# Substitutions in a minibinder against endoribonuclease YbeY

The target is endoribonuclease YbeY from *Prochlorococcus marinus*.

Target sequence: MVNSSTSSDQLDVDLSFTPFPVQDLDVFVNSDTLELMKNPSKWIEEIGSWIRFIQVNSALKCPEIVLNSSQFSLGLELTNDKKILDLNHAWLGQSKATDVLSFPIIDETFFGVSNECIELGDIVISVPTAIRQAKDNNADLFRELRWLATHGLLHLLGWDHSDEESLHKMLLIQEQLLEIRGIL

Starting binder sequence: SVVEPMEEPLRSFPTSAAGLYRAKRLIRAYAREESGGDPERSREIARLLLQRYAQFRVEARRRERRRR

A model of the two together, with the target as the first chain:
Amino acid sequence: MVNSSTSSDQLDVDLSFTPFPVQDLDVFVNSDTLELMKNPSKWIEEIGSWIRFIQVNSALKCPEIVLNSSQFSLGLELTNDKKILDLNHAWLGQSKATDVLSFPIIDETFFGVSNECIELGDIVISVPTAIRQAKDNNADLFRELRWLATHGLLHLLGWDHSDEESLHKMLLIQEQLLEIRGIL
Amino acid sequence: SVVEPMEEPLRSFPTSAAGLYRAKRLIRAYAREESGGDPERSREIARLLLQRYAQFRVEARRRERRRR
Repeated sequence: MVNSSTSSDQLDVDLSFTPFPVQDLDVFVNSDTLELMKNPSKWIEEIGSWIRFIQVNSALKCPEIVLNSSQFSLGLELTNDKKILDLNHAWLGQSKATDVLSFPIIDETFFGVSNECIELGDIVISVPTAIRQAKDNNADLFRELRWLATHGLLHLLGWDHSDEESLHKMLLIQEQLLEIRGIL
Repeated sequence: SVVEPMEEPLRSFPTSAAGLYRAKRLIRAYAREESGGDPERSREIARLLLQRYAQFRVEARRRERRRR
């Protein structure tokens, strides 16, 4: 890579974070995962690295306004089954809890403002559902929460999985994003 | 412009998923009415409002960060 005078090696992520009320947990959760549930710092670091990976990987679809920005704005809400069910009903007309919902600003008719910071929208994750899914899949909760966040992020960036091919591609990318941080 | 009447209402929504959902519903409803039912005009109005709303969310999150 040719070094430039721009600050392209670090992204600025403005995250509005709604922590999960850990007093509502009825199972043991280790300290690293409790920290993930309470504090935005790890999320900001990882989301920044995930967006950067997507930006520099030319094989991945990425909206032009995202490719050209170093500043992003989004929300992440960790919540319960009831709240995510209410949102899922209002948004998709489905009366069921789900693991993750995404509320994107960006769509095919959207092009960014000239002010360089890109608002992506919001990701909402049900922690109780993530706990059940981690247990069912023999995966730790720390990884499951991050996996759900990668899924939500890709949706905020305009990915969909309306067919098997697009779903398979999306799942592969999510695994790549999780591996950026180290050996699984 | 068609955007100005919506600035104060859009600025009032919280920076949350529920706020975003409700803001987009308001934007779509307003755009449909202001376009007189013309789908292309409605999409253009909605795009302008979404751009403005996105700016409000960026500004609000930056204010939250500076207060903390």

All structures and binding outcomes here are computed predictions rather than measurements.

## Mutant 1: p.Lys24Tyr

Once p.Lys24Tyr is introduced, the design becomes a weaker binder in the prediction. Binder Lys24, in helix 2, hydrogen-bonds to the backbone of target Pro104. Tyrosine keeps that bond and also rests against target Trp91, so the local contacts don't explain the drop. Farther away, binder Arg65 loses its salt bridge to target Asp12, which may contribute. The starting design remains the parent.

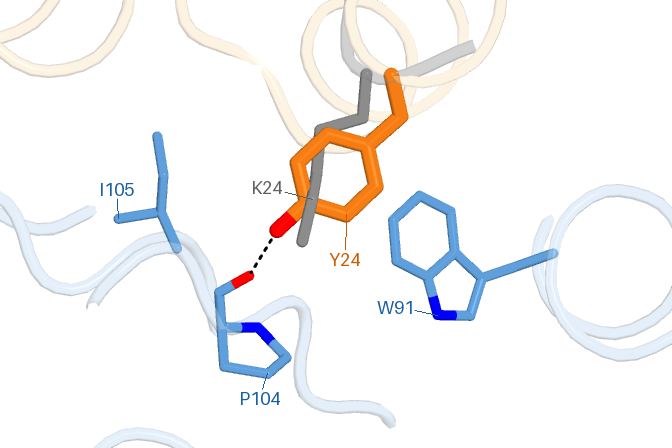
The p.Lys24Tyr site, with the old side chain in gray, the new one in orange, and target Trp91, Pro104 and Ile105 in blue. Each close-up shows one of several predicted models, with close polar atoms joined by dashes; the discussion ignores those that don't recur across predictions.

## Mutant 2: p.Lys24Leu and p.Arg65Ala

The p.Lys24Leu, p.Arg65Ala mutant is predicted to show weaker binding than the parent. Leucine reaches target Trp91, but its side chain cannot hydrogen-bond to target Pro104. In helix 3, alanine gives up the arginine's salt bridges to target Asp12 and Asp14. Either polar loss could be responsible.

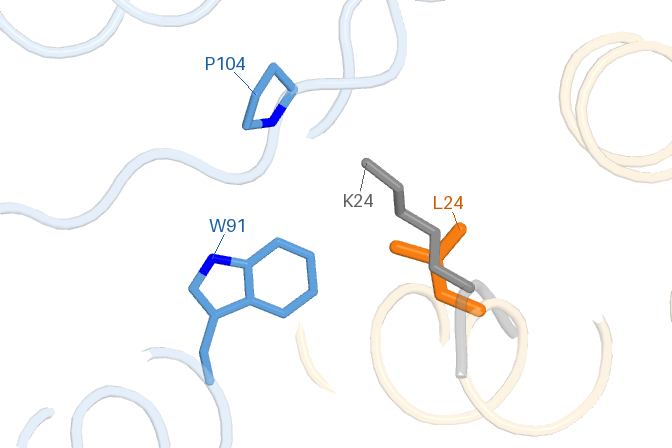
The p.Lys24Leu site beside target Trp91 and Pro104.

## Mutant 3: p.Lys24Thr and p.Arg61Glu

Following p.Lys24Thr and p.Arg61Glu, the binder is expected to hold the target far less tightly. In the parent, binder Arg61 in helix 3 hydrogen-bonds to target Ser16, Ser73 and the Leu74 backbone, and pairs with target Glu119 and Asp122. Glutamate would put a negative charge beside those acids. Repulsion is plausible, though the mutant cannot be placed reliably on the target and position 24 changes too.

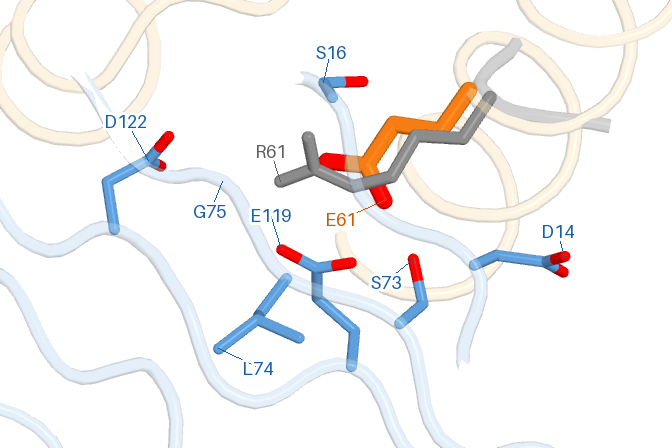
The p.Arg61Glu site overlaid on the parent's pose, near target Ser16, Ser73, Glu119 and Asp122.

## Mutant 4: p.Ala17Phe and p.Arg61Met

Together, p.Ala17Phe and p.Arg61Met render the binder much less potent in predicted binding. No dependable complex emerges, leaving only the parent to reason from. Binder Ala17, in helix 2, sits against target Phe103 and Asp122, where a ring may not fit. Methionine is long and flexible, but lacks arginine's charge and hydrogen-bond donors.

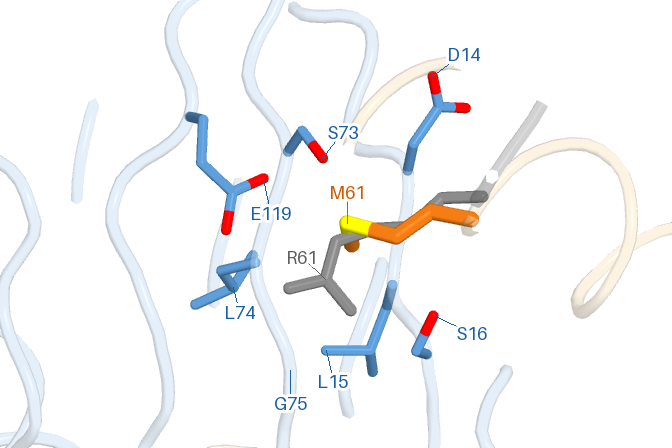
The p.Arg61Met site overlaid on the parent's pose, near target Asp14, Ser16, Ser73 and Glu119.

## Mutant 5: p.Ala18Glu

The predicted effect of p.Ala18Glu is that binding gets stronger. This helix 2 position only grazes target Leu87, before and after, so its own contacts offer no explanation. The changes appear in helix 3: binder Gln51 hydrogen-bonds to the backbone of target Val113, while binder Ala54 and Gln55 meet target Gly112 and Ser114, respectively. The effect may be indirect. This mutant becomes the parent.

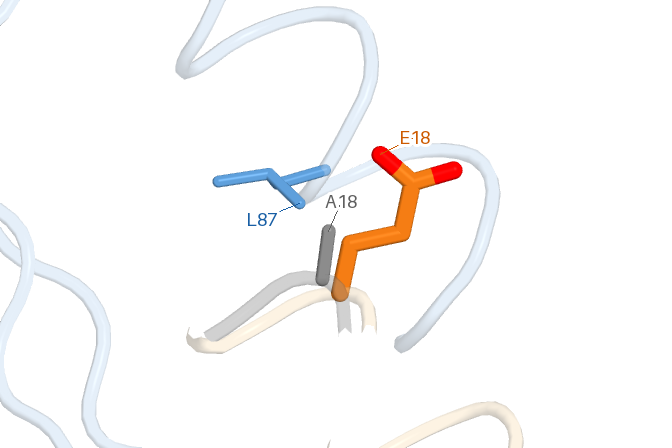
The p.Ala18Glu site beside target Leu87.

## Mutant 6: p.Lys24Phe and p.Arg61Glu

Once p.Lys24Phe and p.Arg61Glu are introduced, the design is predicted to become a far weaker binder, with no trustworthy placement on the target. In this parent, binder Lys24 bonds to target Pro104 and also forms a salt bridge with target Asp107. A phenyl ring can do neither. Glutamate at 61 would again face target Glu119 and Asp122, probably unfavorably.

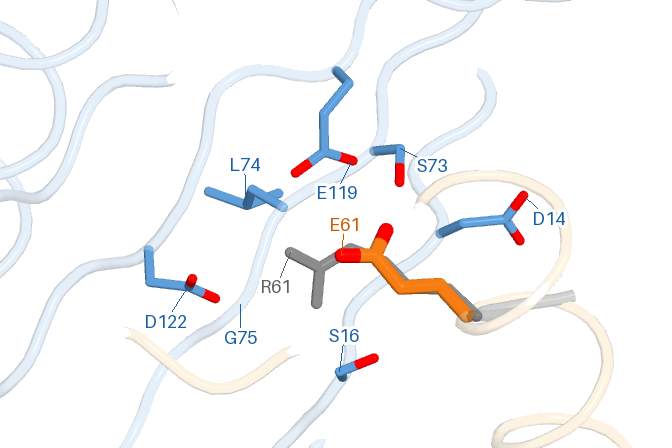
The p.Arg61Glu site overlaid on the parent's pose, among target Ser16, Leu74, Glu119 and Asp122.

## Mutant 7: p.Arg28Lys

The p.Arg28Lys mutant is expected to bind on par with the parent. Binder Arg28, in helix 2, forms a salt bridge with target Asp107, whereas lysine finds no lasting partner. The helix 3 contacts gained in mutant 5 also disappear, suggesting that neither they nor this bridge matter much. The parent keeps arginine.

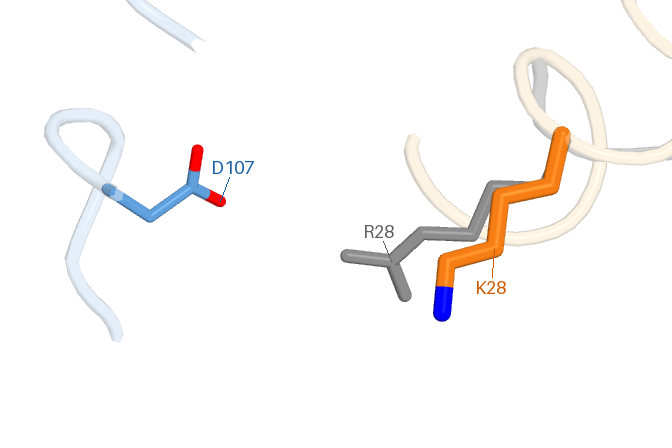
The p.Arg28Lys site beside target Asp107.

## Mutant 8: p.Tyr21Ile and p.Arg66Glu

Following p.Tyr21Ile and p.Arg66Glu, the binder is predicted to grip the target more tightly. In helix 2, isoleucine keeps tyrosine's packing against target Trp91 and Phe103 but drops its contacts with target Ala90, whose backbone now bonds to binder Arg25. A compact hydrophobe may suit this aromatic patch better. However, binder position 66 in helix 3, though without a stable target contact in either form, reverses charge and could also contribute. Both substitutions carry forward.

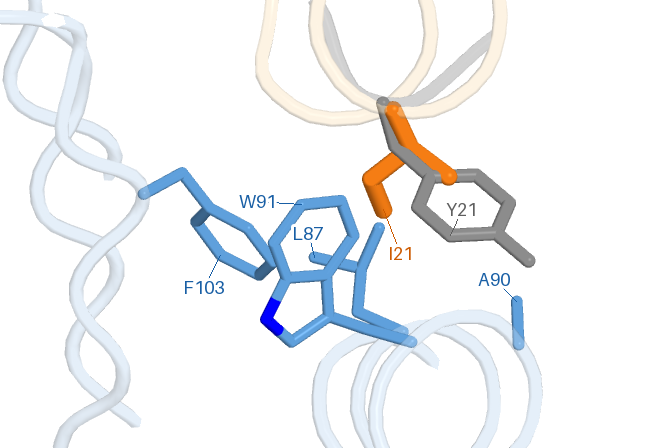
The p.Tyr21Ile site with target Leu87, Ala90, Trp91 and Phe103.

## Mutant 9: p.Ala17Gly and p.Arg25Leu

Combining p.Ala17Gly with p.Arg25Leu renders the binder less potent in modelled binding. Binder Ala17 nestles against target Leu87 and Phe103; glycine loses that packing and may also loosen helix 2. At position 25, leucine trades the hydrogen bond to target Ala90 for contact with target Trp91. New contacts elsewhere apparently don't compensate, and the parent stays.

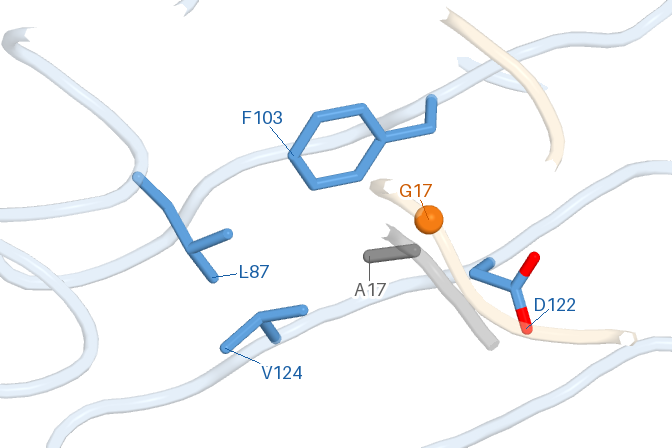
The p.Ala17Gly site with target Leu87, Phe103, Asp122 and Val124.

## Mutant 10: p.Arg25Lys and p.Tyr53Phe

The predicted effect of p.Arg25Lys with p.Tyr53Phe is that binding gets stronger. Lysine preserves the hydrogen bond to the backbone of target Ala90, and phenylalanine, in helix 3, preserves the packing against target Ile105, a nonpolar contact that needs no hydroxyl. Binder Ala17 now also meets target Asp122, and binder Ile21 meets target Ala90. Helix 2 may be seated better, but neither substitution can be credited from this mutant alone. Both join the parent.

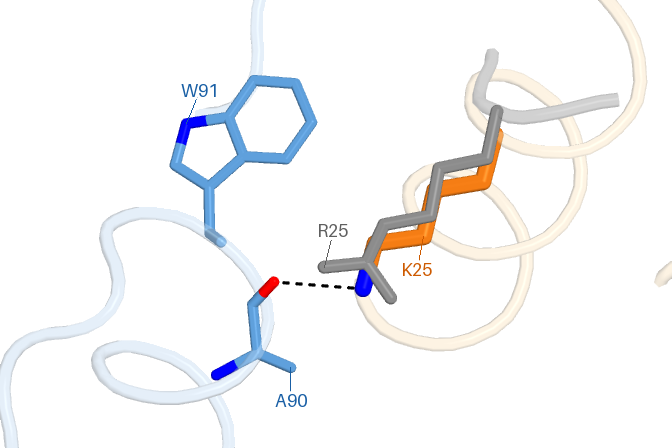
The p.Arg25Lys site beside target Ala90 and Trp91.

## Mutant 11: p.Ser16His and p.Lys24Phe

Once p.Ser16His and p.Lys24Phe are introduced, predicted binding is neither tighter nor weaker. Binder position 16, in a loop, only brushes target Asp122 either way. Phenylalanine at 24 loses the bond to target Pro104, stays against target Trp91 and adds target Ile105. That packing may offset the polar losses, which include the bridge from binder Arg62 to target Asp14. Neither substitution is kept.

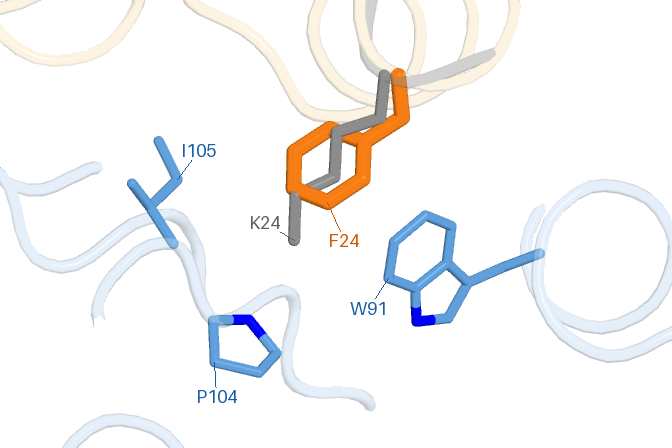
The p.Lys24Phe site with target Trp91, Pro104 and Ile105.

## Mutant 12: p.Lys25Arg

The p.Lys25Arg mutant is expected to bind about as well as the parent. Both side chains donate a hydrogen bond to the backbone of target Ala90. Because this reversion leaves binder Phe53 in place, it points to p.Tyr53Phe as the likelier source of the gain in mutant 10. The parent retains Lys25.

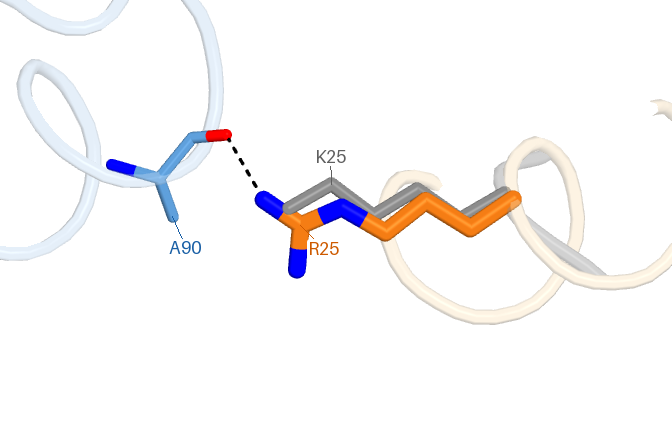
The p.Lys25Arg site beside target Ala90.

## Mutant 13: p.Lys24Met and p.Arg61Leu

Following p.Lys24Met and p.Arg61Leu, the design is expected to bind far less tightly, and its position on the target is uncertain. Both substitutions remove a charged hydrogen-bond donor. Since mutant 11 tolerates losing binder Lys24, suspicion falls mainly on leucine at 61, which cannot satisfy the target's serines and acids.

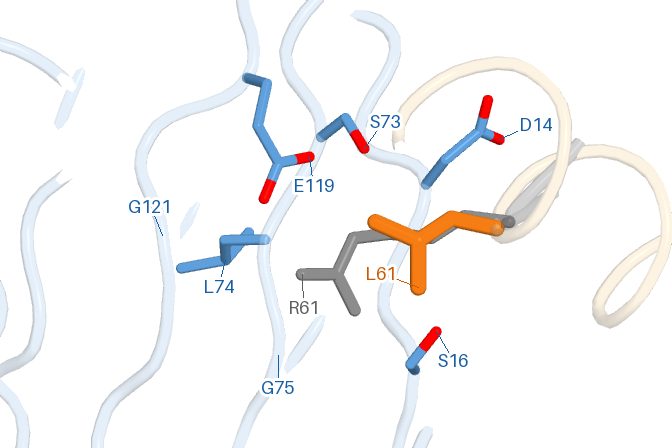
The p.Arg61Leu site overlaid on the parent's pose, near target Asp14, Ser16, Ser73 and Glu119.

## Mutant 14: p.Arg61Gln and p.Glu64Gln

Pairing p.Arg61Gln with p.Glu64Gln renders the binder far less potent in computed binding, with no reliable bound arrangement. Glutamine can hydrogen-bond, but it is neutral and shorter than arginine, so it cannot replace the salt bridges to target Glu119 and Asp122. Binder Glu64, in helix 3, hydrogen-bonds to target Ser16 in the parent, and changing it may add to the cost.

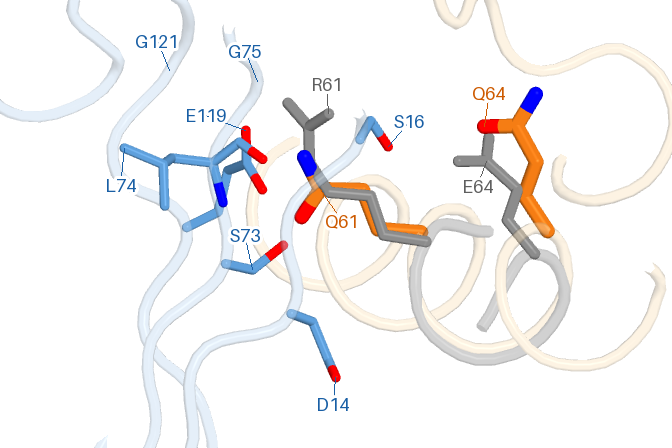
The p.Arg61Gln and p.Glu64Gln sites overlaid on the parent's pose, near target Asp14, Ser16, Ser73 and Glu119.

## Mutant 15: p.Ile21Phe and p.Arg62Lys

The expected effect of p.Ile21Phe with p.Arg62Lys is that binding gets weaker. Phenylalanine still touches target Trp91 and Phe103 but exchanges target Ala90 for Leu92, and binder Lys25 loses its bond to that alanine. In helix 3, lysine fails to keep the arginine's salt bridge to target Asp14. Extra bulk at 21 or shorter reach at 62 could account for the result, and neither substitution is kept.

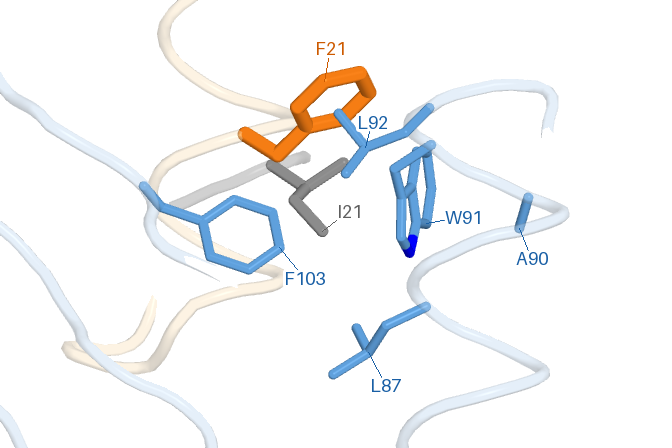
The p.Ile21Phe site with target Ala90, Trp91, Leu92 and Phe103.

## What YbeY wants from a binder

The best design is mutant 10, carrying p.Ala18Glu, p.Tyr21Ile, p.Arg25Lys, p.Tyr53Phe and p.Arg66Glu. It is predicted to bind far better than the starting design, with a confidently modelled interface.

Final binder sequence: SVVEPMEEPLRSFPTSAEGLIRAKKLIRAYAREESGGDPERSREIARLLLQRFAQFRVEARRRERERR

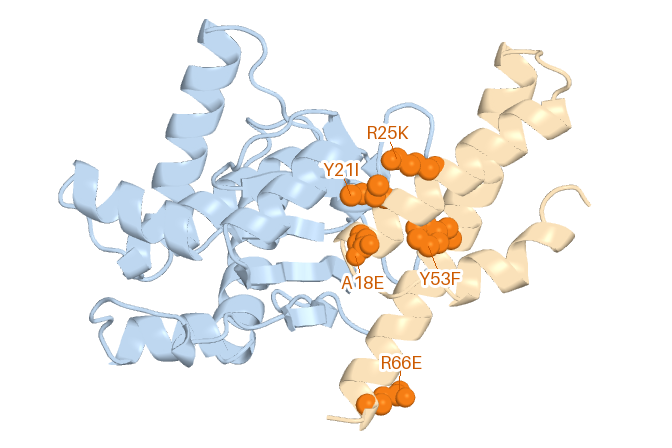
The whole final complex, with the target in pale blue, the binder in pale orange and the substituted side chains as orange spheres.

Above all, the predictions favor arginine at binder position 61, engaging Ser16, Ser73, Leu74, Glu119 and Asp122 of the target. Every mutant replacing it fares far worse, although each carries another substitution. Binder Arg57, Arg62 and Arg65 extend the charge pairing across the target's acids.

Against target Trp91, Phe103 and Ile105, the favored binder surface is nonpolar: alanine at 17, leucine at 20, isoleucine at 21 and phenylalanine at 53. Alongside it, lysine at 24 and either lysine or arginine at 25 donate hydrogen bonds to the target's backbone, though phenylalanine at 24 is tolerated in one pairing. Glutamate at 18 is favored without a clear structural reason.

The predictions argue against acidic or neutral replacements at binder position 61, and against tyrosine at 24. More tentatively, since the substitutions come in pairs, they disfavor glycine or a large ring at 17, an aromatic at 21, and shortening the arginines at 62 and 65.